# Fitting a nanobody to RfaH

This site on the transcription antitermination protein RfaH, from Eubacteriales, poses a problem of mixed chemistry. Hydrophobic side chains lie among acidic and basic ones, spread over helix, strand and loop. A binder has to cover the greasy patches while leaving nearby polar groups with a partner or with access to water.

The target sequence: MNWYILFVFSNRAKKIRDLLISNNIESFIPLYEYYHRSTKSLQLKPLFPNYLFVKTRMEIGEFYDFLRTLSEKSNSLIKLLDKPDVSALKQTEIQMLEHLMDPTYIVRMSIAYLENRKAIIVKGPLKFFQDNIVKVDKHDRVAYLDLVFMEHRIKLGLQLIRRE

The starting nanobody: EVQLQASGGGLVQAGGSLRLSCAASGSILDYNVMAWYRQSPGKERELVAKSNGGATSYADSVKGRFTISNDAAKNTVDLQMNSLKPEDTAVYYCNAIVLINEGGEDVIIEVWGQGTQVTVSS

Backbone model:
Amino acid sequence: MNWYILFVFSNRAKKIRDLLISNNIESFIPLYEYYHRSTKSLQLKPLFPNYLFVKTRMEIGEFYDFLRTLSEKSNSLIKLLDKPDVSALKQTEIQMLEHLMDPTYIVRMSIAYLENRKAIIVKGPLKFFQDNIVKVDKHDRVAYLDLVFMEHRIKLGLQLIRRE
Amino acid sequence: EVQLQASGGGLVQAGGSLRLSCAASGSILDYNVMAWYRQSPGKERELVAKSNGGATSYADSVKGRFTISNDAAKNTVDLQMNSLKPEDTAVYYCNAIVLINEGGEDVIIEVWGQGTQVTVSS
């Protein structure tokens, strides 16, 4: 099973996802939990804005040809795919995302406490990436990670609690 | 504002069938994912079935016995449960990831329904 990413405008990502799904191509938009301070509630955001994820057995050349064929058939969607930017994920990147996401493609907020000014993960996906945490913002409940994923810095939800 | 209502639970003999239904109310702009979860006493809540834009997937323990479907006419997400076993006894919860407008801004939220009890007797 291969994973590809498509660069898309974020306001079009869902429409393109649904088009791919209607053509029997598994597609999803990873989300993460974040703390919205003004409402004091958890909400969800795209983890990688402007990127649509695809799982398929097609090799990269087949998938690209499929996208071109799909673009030629659909006049209303041609502009959404008129310059597809497609990249294949490496196996290490796939494994990283599989550790982060739950079965519904959501990266849940992690729970941590501080020990010697270092976040110790008690629960959540960040326990696999504890050494990649560069900074924690307690008030916004965000951890900033130094992960090499498509040259993007990742930030994820992290709530600090008191151990004792 | 957005509410999910799960229904269709009850007591059934092993080998029987039930159909659960999840109805949504409130101002929903769009649905991203709809799912059914279950929780047995003393266990963690587990994903049973999900529908992502019409693409479905199932937990291994229910594959071939359970079917998730969308009914656009009723605006519901149903779970057909066949060949029920005592280990399927649980509270079943529907779940949705939805787009709403809140204060002039589009936001994505997760919504949970109240559970419906399914009891399978031997």
């Amino acid at each position: 099973m291969n994973w590809y990413i498509l660069f898309v405008f974020s306001n079009r990502a869902k429409k393109i996802r649904d088009l791919l799904i209607s053509n029997n191509i598994e597609s999803f938009i990873p989300l993460y939990e974040y703390y919205h301070r003004s409402t004091k509630s958890l909400q969800l955001k795209p983890l990688f804005p402007n990127y649509l994820f695809v799982k398929t057995r097609m090799e990269i050349g087949e998938f690209y040809d499929f996208l071109r064929t799909l673009s030629e058939k659909s006049n209303s969607l041609i502009k959404l795919l008129d310059k597809p930017d497609v990249s294949a994920l490496k196996q290490t990147e796939i494994q990283m995302l599989e550790h982060l996401m739950d079965p519904t493609y959501i990266v849940r907020m992690s729970i941590a406490y501080l020990e010697n000014r270092k976040a110790i993960i008690v629960k959540g996906p960040l326990k696999f990436f504890q050494d990649n945490i560069v900074k924690v913002d307690k008030h916004d409940r965000v951890a900033y990670l130094d992960l090499v994923f498509m040259e993007h810095r990742i930030k994820l939800g992290l709530q600090l609690i008191r151990r004792e | 504002e957005v509410q999910l209502q799960a229904s269709g639970g009850g007591l059934v003999q092993a080998g029987g069938s039930l159909r659960l239904s999840c109805a949504a109310s409130g101002s929903i702009l769009d649905y991203n994912v709809m799912a059914w979860y279950r929780q047995s006493p003393g266990k963690e809540r587990e994903l049973v079935a999900k529908s992502n834009g019409g693409a479905t997937s199932y937990a291994d323990s229910v594959k071939g016995r359970f079917t998730i479907s969308n009914d656009a006419a009723k605006n519901t997400v149903d779970l057909q449960m066949n060949s029920l076993k005592p280990e399927d006894t649980a509270v079943y919860y529907c779940n949705a990831i939805v787009l709403i407008n809140e204060g002039g801004e589009d936001v994505i939220i997760e919504v949970w329904g109240q559970g419906t009890q399914v009891t399978v007797s031997s």

Residues are numbered sequentially along each chain, not by an antibody scheme. Every structure, gain, loss and neutral result here is computed rather than measured.

At the start, the binder's CDR1 pairs D30 with target K14 and hydrogen bonds through N32 to target R17. In CDR2, K50 bonds to the backbone of target P103, and N52 to target R17 and the S27 backbone. In CDR3, I97, V107 and I108 together cover target L31, Q43, L44 and I106, while E110 lies near target E33 and R108. Each candidate is made from the current lead and compared with it, and only an improvement is carried forward.

## E110P

Once E110P is introduced, the nanobody is predicted to become a far weaker binder. The glutamate forms a salt bridge with target R108, though it also sits near the like-charged target E33. The proline variant cannot be placed reliably on the target, so its contacts are unknown. Proline restricts the backbone and lacks an amide hydrogen, which may distort CDR3.

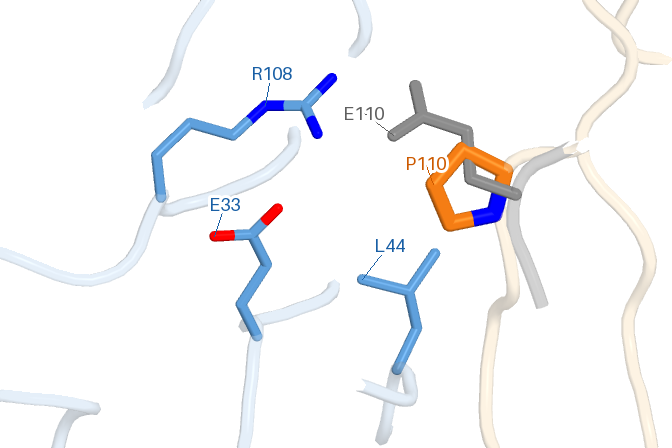
E110P laid onto the earlier design's pose, with the old side chain gray, the new one orange, and target E33, L44 and R108 blue. Each close-up shows one of several predicted models, with close polar atoms joined by dashes; some don't hold up in repeat predictions, and the text doesn't count them.

## A55L

The modelled complex with the A55L variant holds together far more tightly than the current lead's. In CDR2, alanine only grazes target I21, whereas leucine rests against target E26. Binder V33 and K50 also gain contacts with target Y105. The longer side chain plausibly reaches surface that alanine leaves bare, since even a glutamate offers methylene groups for packing. A55L is carried forward.

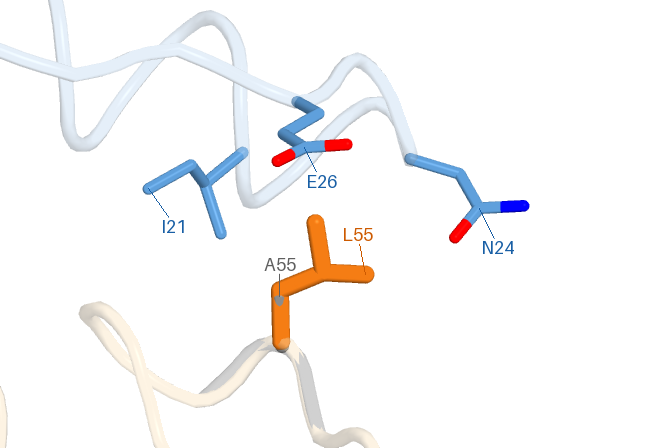
A55L beside target I21, N24 and E26.

## I108E

The short version for I108E: binding is expected to worsen. This CDR3 isoleucine lies against target L31 and L44 and bonds backbone to backbone with L44. Glutamate preserves the L44 interactions and adds a salt bridge to target K14, but gives up L31. The ion pair apparently does not repay the cost of putting a charge on a hydrophobic patch.

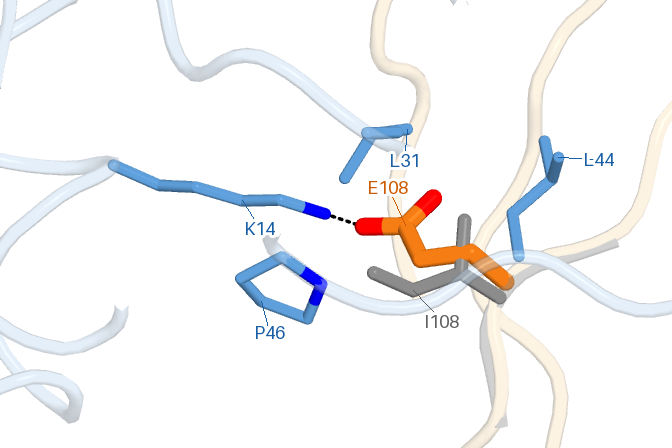
I108E among target K14, L31, L44 and P46.

## V107K

The V107K variant's predicted affinity seems about the same as the current lead's. Valine in CDR3 now only brushes target Q43, and lysine finds no lasting partner. Elsewhere, binder N32 and N52 gain hydrogen bonds to target R17 and Y105, respectively, while binder I108 loses its backbone bond to target L44. These shifts may offset one another, and valine stays.

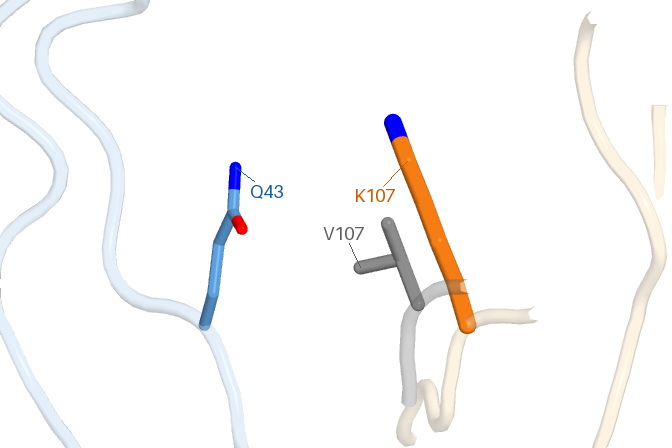
V107K near target Q43.

## N32I

With N32I in place, the modelled binder is neither noticeably tighter nor weaker. The CDR1 asparagine hydrogen bonds to target R17, and isoleucine maintains a link through its backbone, which may make the polar side chain dispensable. Binder L55 gains packing with target I21 as binder V33 loses it with target Y105. The mutation is not kept.

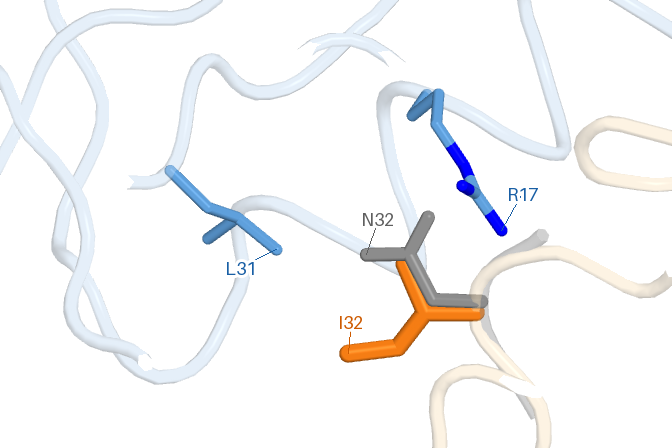
N32I with target R17 and L31.

## E102H

The E102H complex is computed to be less tightly bound than the current lead's. This CDR3 position is peripheral: glutamate skims target Q43, and histidine skims target T39. Binder V33 comes away from target Y105, but that also happens with the neutral N32I, so the contacts do not explain the decline.

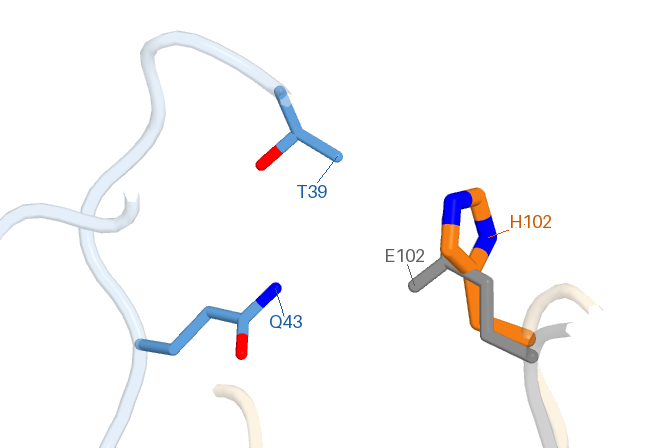
E102H near target T39 and Q43.

## Y31M

In short, the prediction for Y31M is worse binding. The CDR1 tyrosine makes only glancing contact with target K14 and R17, and methionine has no persistent contact. Farther away, binder V33 loses target T104 and Y105, and binder K50 loses its bond to Y105. The ring may support the shape of the loop and so position its neighbours.

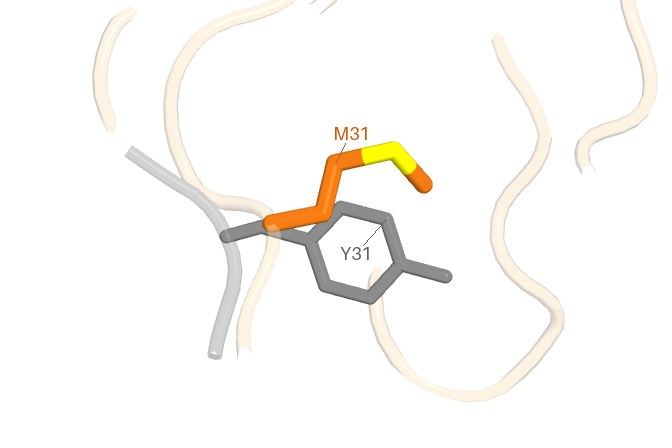
Y31M, with no target residue close enough to draw.

## D30E and V107R

With D30E and V107R together, computed affinity appears far lower than the current lead's. Beforehand, D30 packs and forms a salt bridge with target K14, while V107 lightly meets target Q43. Afterwards, no dependable binding geometry emerges. The longer acid might misalign the bridge, or arginine might disturb CDR3, but the effects cannot be separated.

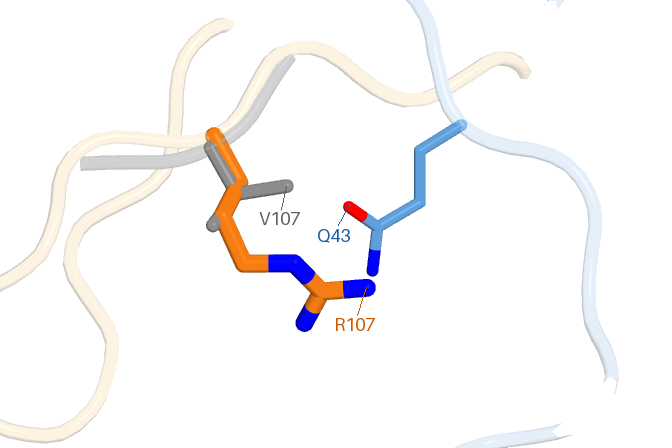
V107R laid onto the earlier design's pose, beside target Q43.

## Y31K

Once Y31K is made, the nanobody is expected to bind far more weakly. Like methionine, lysine gives up the tyrosine's faint contact with target K14 and R17, and binder V33 again leaves target Y105. Both results fit a supporting role for the ring. A positive charge near those basic target residues could account for the larger penalty, though no direct repulsive contact appears.

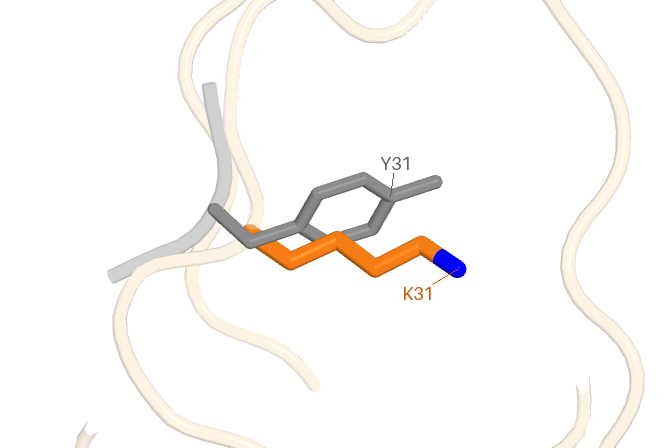
Y31K, with no target residue within drawing distance.

## N52V and E110K

The complex carrying N52V and E110K is predicted to be far looser than the current lead's. Binder N52 bonds to the backbone of target S27 and leans on target Y105, while E110 pairs with target R108. The variant has no trustworthy placement. Valine cannot make side-chain hydrogen bonds, and lysine could repel that arginine, so either or both may be responsible.

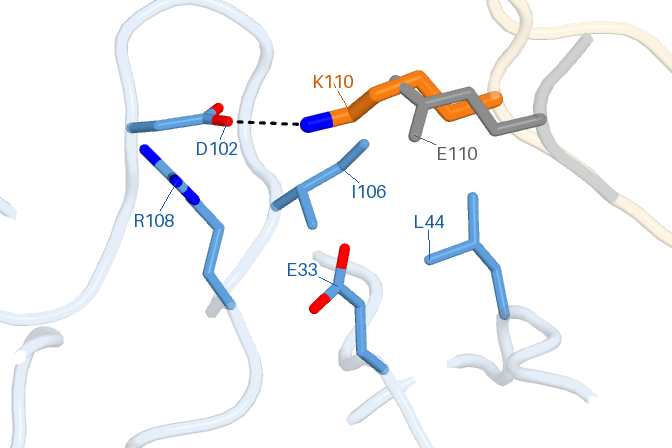
E110K with target E33, L44, D102, I106 and R108.

## N52P and I97K

The short version for N52P with I97K: much worse predicted binding. Proline trades the asparagine's contacts with target S27 and Y105 for packing against target I21. Lysine retains the isoleucine's contacts with target L44 and I106 and bonds to target T104, but brings its charge close to target R108. Binder V33 and K50 also lose contacts around target Y105. Repulsion and a disturbed CDR2 are both plausible causes.

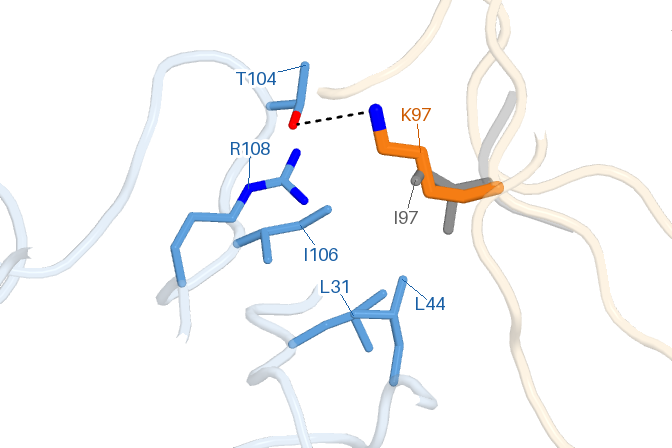
I97K among target L31, L44, T104, I106 and R108.

## N32Y and L55I

The variant with N32Y and L55I appears to have higher modelled affinity than the current lead. Tyrosine holds the asparagine's partner, target R17, through its backbone and adds packing against target K14. Isoleucine touches target I21 as well as the leucine's partner, E26. Binder Y31 gains a backbone bond to target K14, although binder D30 approaches the like-charged target D18 and binder V33 leaves target Y105. Fuller coverage of the helical residues may explain the gain, which belongs to the pair. Both mutations are carried forward.

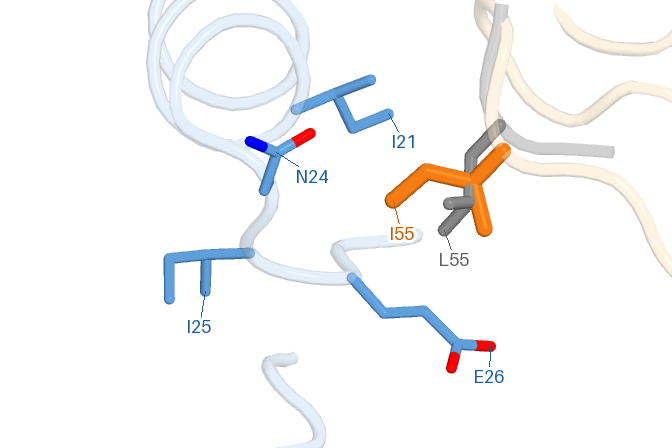
L55I beside target I21, N24, I25 and E26.

## Y32W and G53A

Once Y32W and G53A are introduced, predicted binding becomes far weaker. Tryptophan keeps the tyrosine's contacts and extends to target I29 and L31. In CDR2, glycine scarcely meets target R17 and I21, whereas alanine presses against D18 and I21. However, binder V33 loses target T104, and binder K50 and N52 lose their bonds to target Y105 and S27, respectively. The added bulk may lever the neighbouring interface apart.

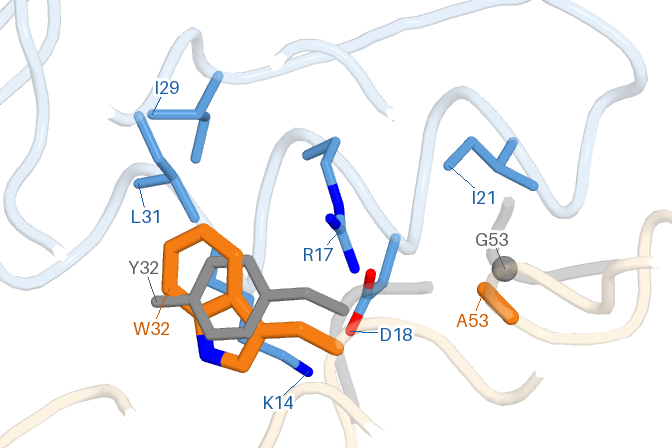
Y32W and G53A with target K14, R17, D18, I21, I29 and L31.

## E110T

The E110T complex is computed to bind more tightly than the current lead's. Threonine replaces the salt bridge to target R108 with hydrogen bonding and packing, and the like-charge encounter with target E33 disappears. Binder V33 also regains target Y105. A neutral polar group seems to suit a spot flanked by opposite charges, without the backbone restrictions of proline. E110T joins the current lead.

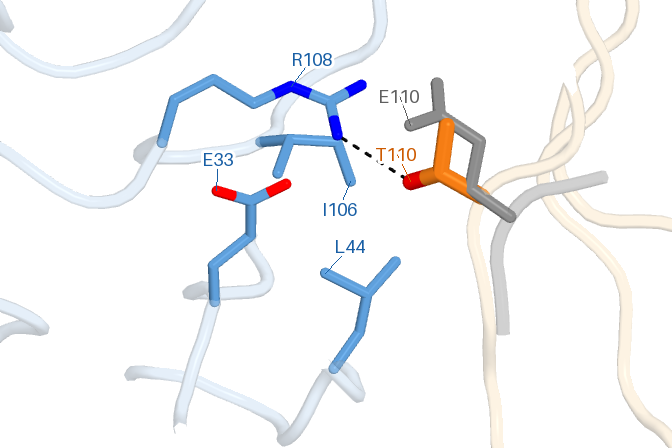
E110T with target E33, L44, I106 and R108.

## I109M

In brief, I109M is expected to leave binding about unchanged. This CDR3 isoleucine only skirts target L42, Q43 and L44, and methionine is similarly remote from L42 and L44. Exchanging hydrophobic side chains probably matters little where so little is touched. Isoleucine stays.

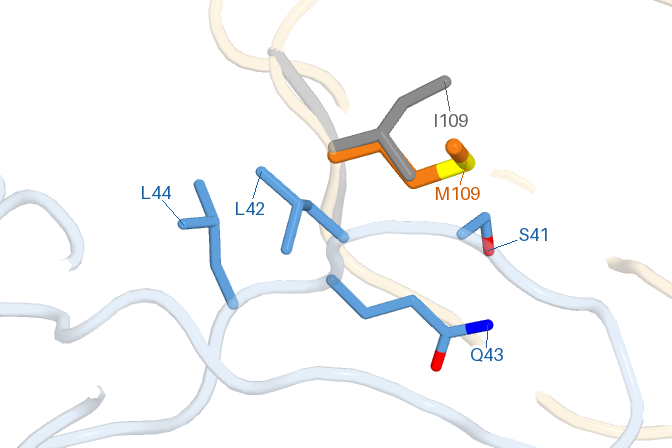
I109M alongside target S41, L42, Q43 and L44.

## E102Y

The E102Y variant's predicted affinity seems level with the current lead's. Glutamate hovers at the edge of target T39 and Q43, while tyrosine settles against T39. This peripheral packing evidently brings little net benefit, and the mutation is left behind.

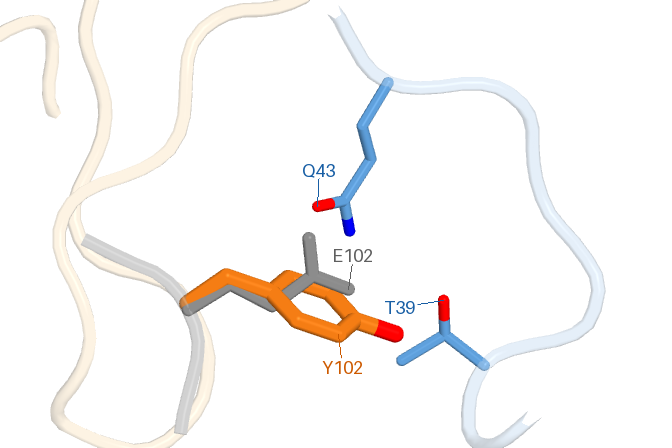
E102Y near target T39 and Q43.

## V33S and I108W

With V33S and I108W introduced, the modelled nanobody becomes a far weaker binder. In CDR1, valine covers target T104 and Y105, but serine hardly reaches T104. Tryptophan preserves the isoleucine's interactions with target L31 and L44 and adds K14. Binder Y32 shifts from target K14 toward R17 and I29, binder E102 meets target T39, and binder K50 and N52 both lose target Y105. Uncovering Y105 or crowding CDR1 could each contribute.

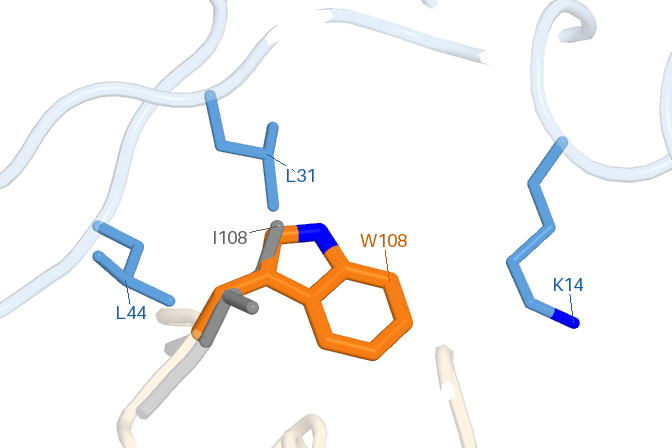
I108W with target K14, L31 and L44.

## V33W and E102Q

The complex with V33W and E102Q is predicted to be about as tight as the current lead's. Tryptophan retains the valine's packing with target T104 and Y105 and bonds to the T104 backbone. Glutamine turns a marginal contact with target Q43 into a hydrogen bond. Binder N52 gains target I21 but loses its bonds to target R17 and S27, and binder K50 loses target Y105. Gains and losses seem to cancel, and neither mutation is kept.

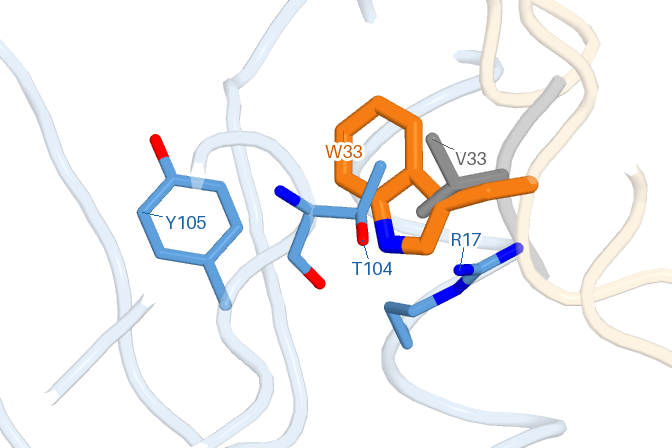
V33W with target R17, T104 and Y105.

## The resulting design

The best design overall carries N32Y, A55I (by way of leucine) and E110T. It is predicted to bind far better than the starting nanobody, and its interface is modelled with confidence.

Its sequence: EVQLQASGGGLVQAGGSLRLSCAASGSILDYYVMAWYRQSPGKERELVAKSNGGITSYADSVKGRFTISNDAAKNTVDLQMNSLKPEDTAVYYCNAIVLINEGGEDVIITVWGQGTQVTVSS

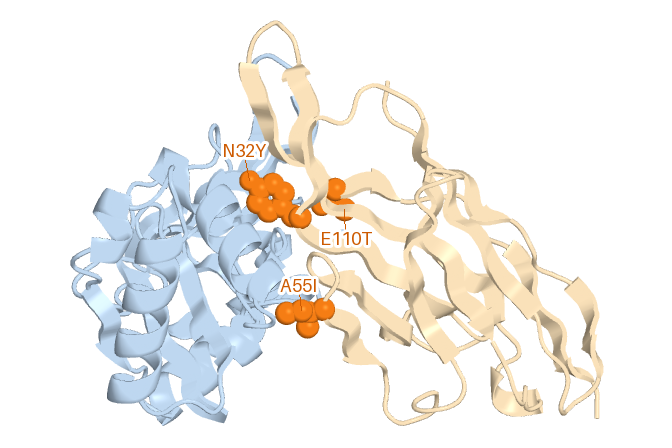
The whole final complex, with the target pale blue, the binder pale orange, and side chains that differ from the start as orange spheres.

## What this target wants from a binder

The predictions favor aliphatic side chains at binder positions 97 and 108, covering target L31, L44 and I106, with backbone pairing to L44. At binder position 55, they favor leucine or isoleucine reaching toward target I21 and E26. At position 110, they prefer neutral, polar threonine to glutamate beside target E33 and R108.

Around target K14 and R17, the favored CDR1 has aspartate at 30 and tyrosines at 31 and 32. Binder Y31 appears to matter despite little direct contact, while the benefit of Y32 is seen only together with I55. Binder V33, K50 and N52 supply packing and hydrogen bonds around target P103 to Y105 and S27, and framework L47 rests on target P103. Positions 102, 107 and 109 offer no predicted gain among the mutations tried.

The predictions argue against proline at binder position 110, glutamate at 108, histidine at 102, and methionine or lysine at 31. With less certainty, because the mutations come in pairs, they also discourage positive charge near target R108, the loss of binder N52, and added bulk that gains local packing at the expense of neighbouring hydrogen bonds.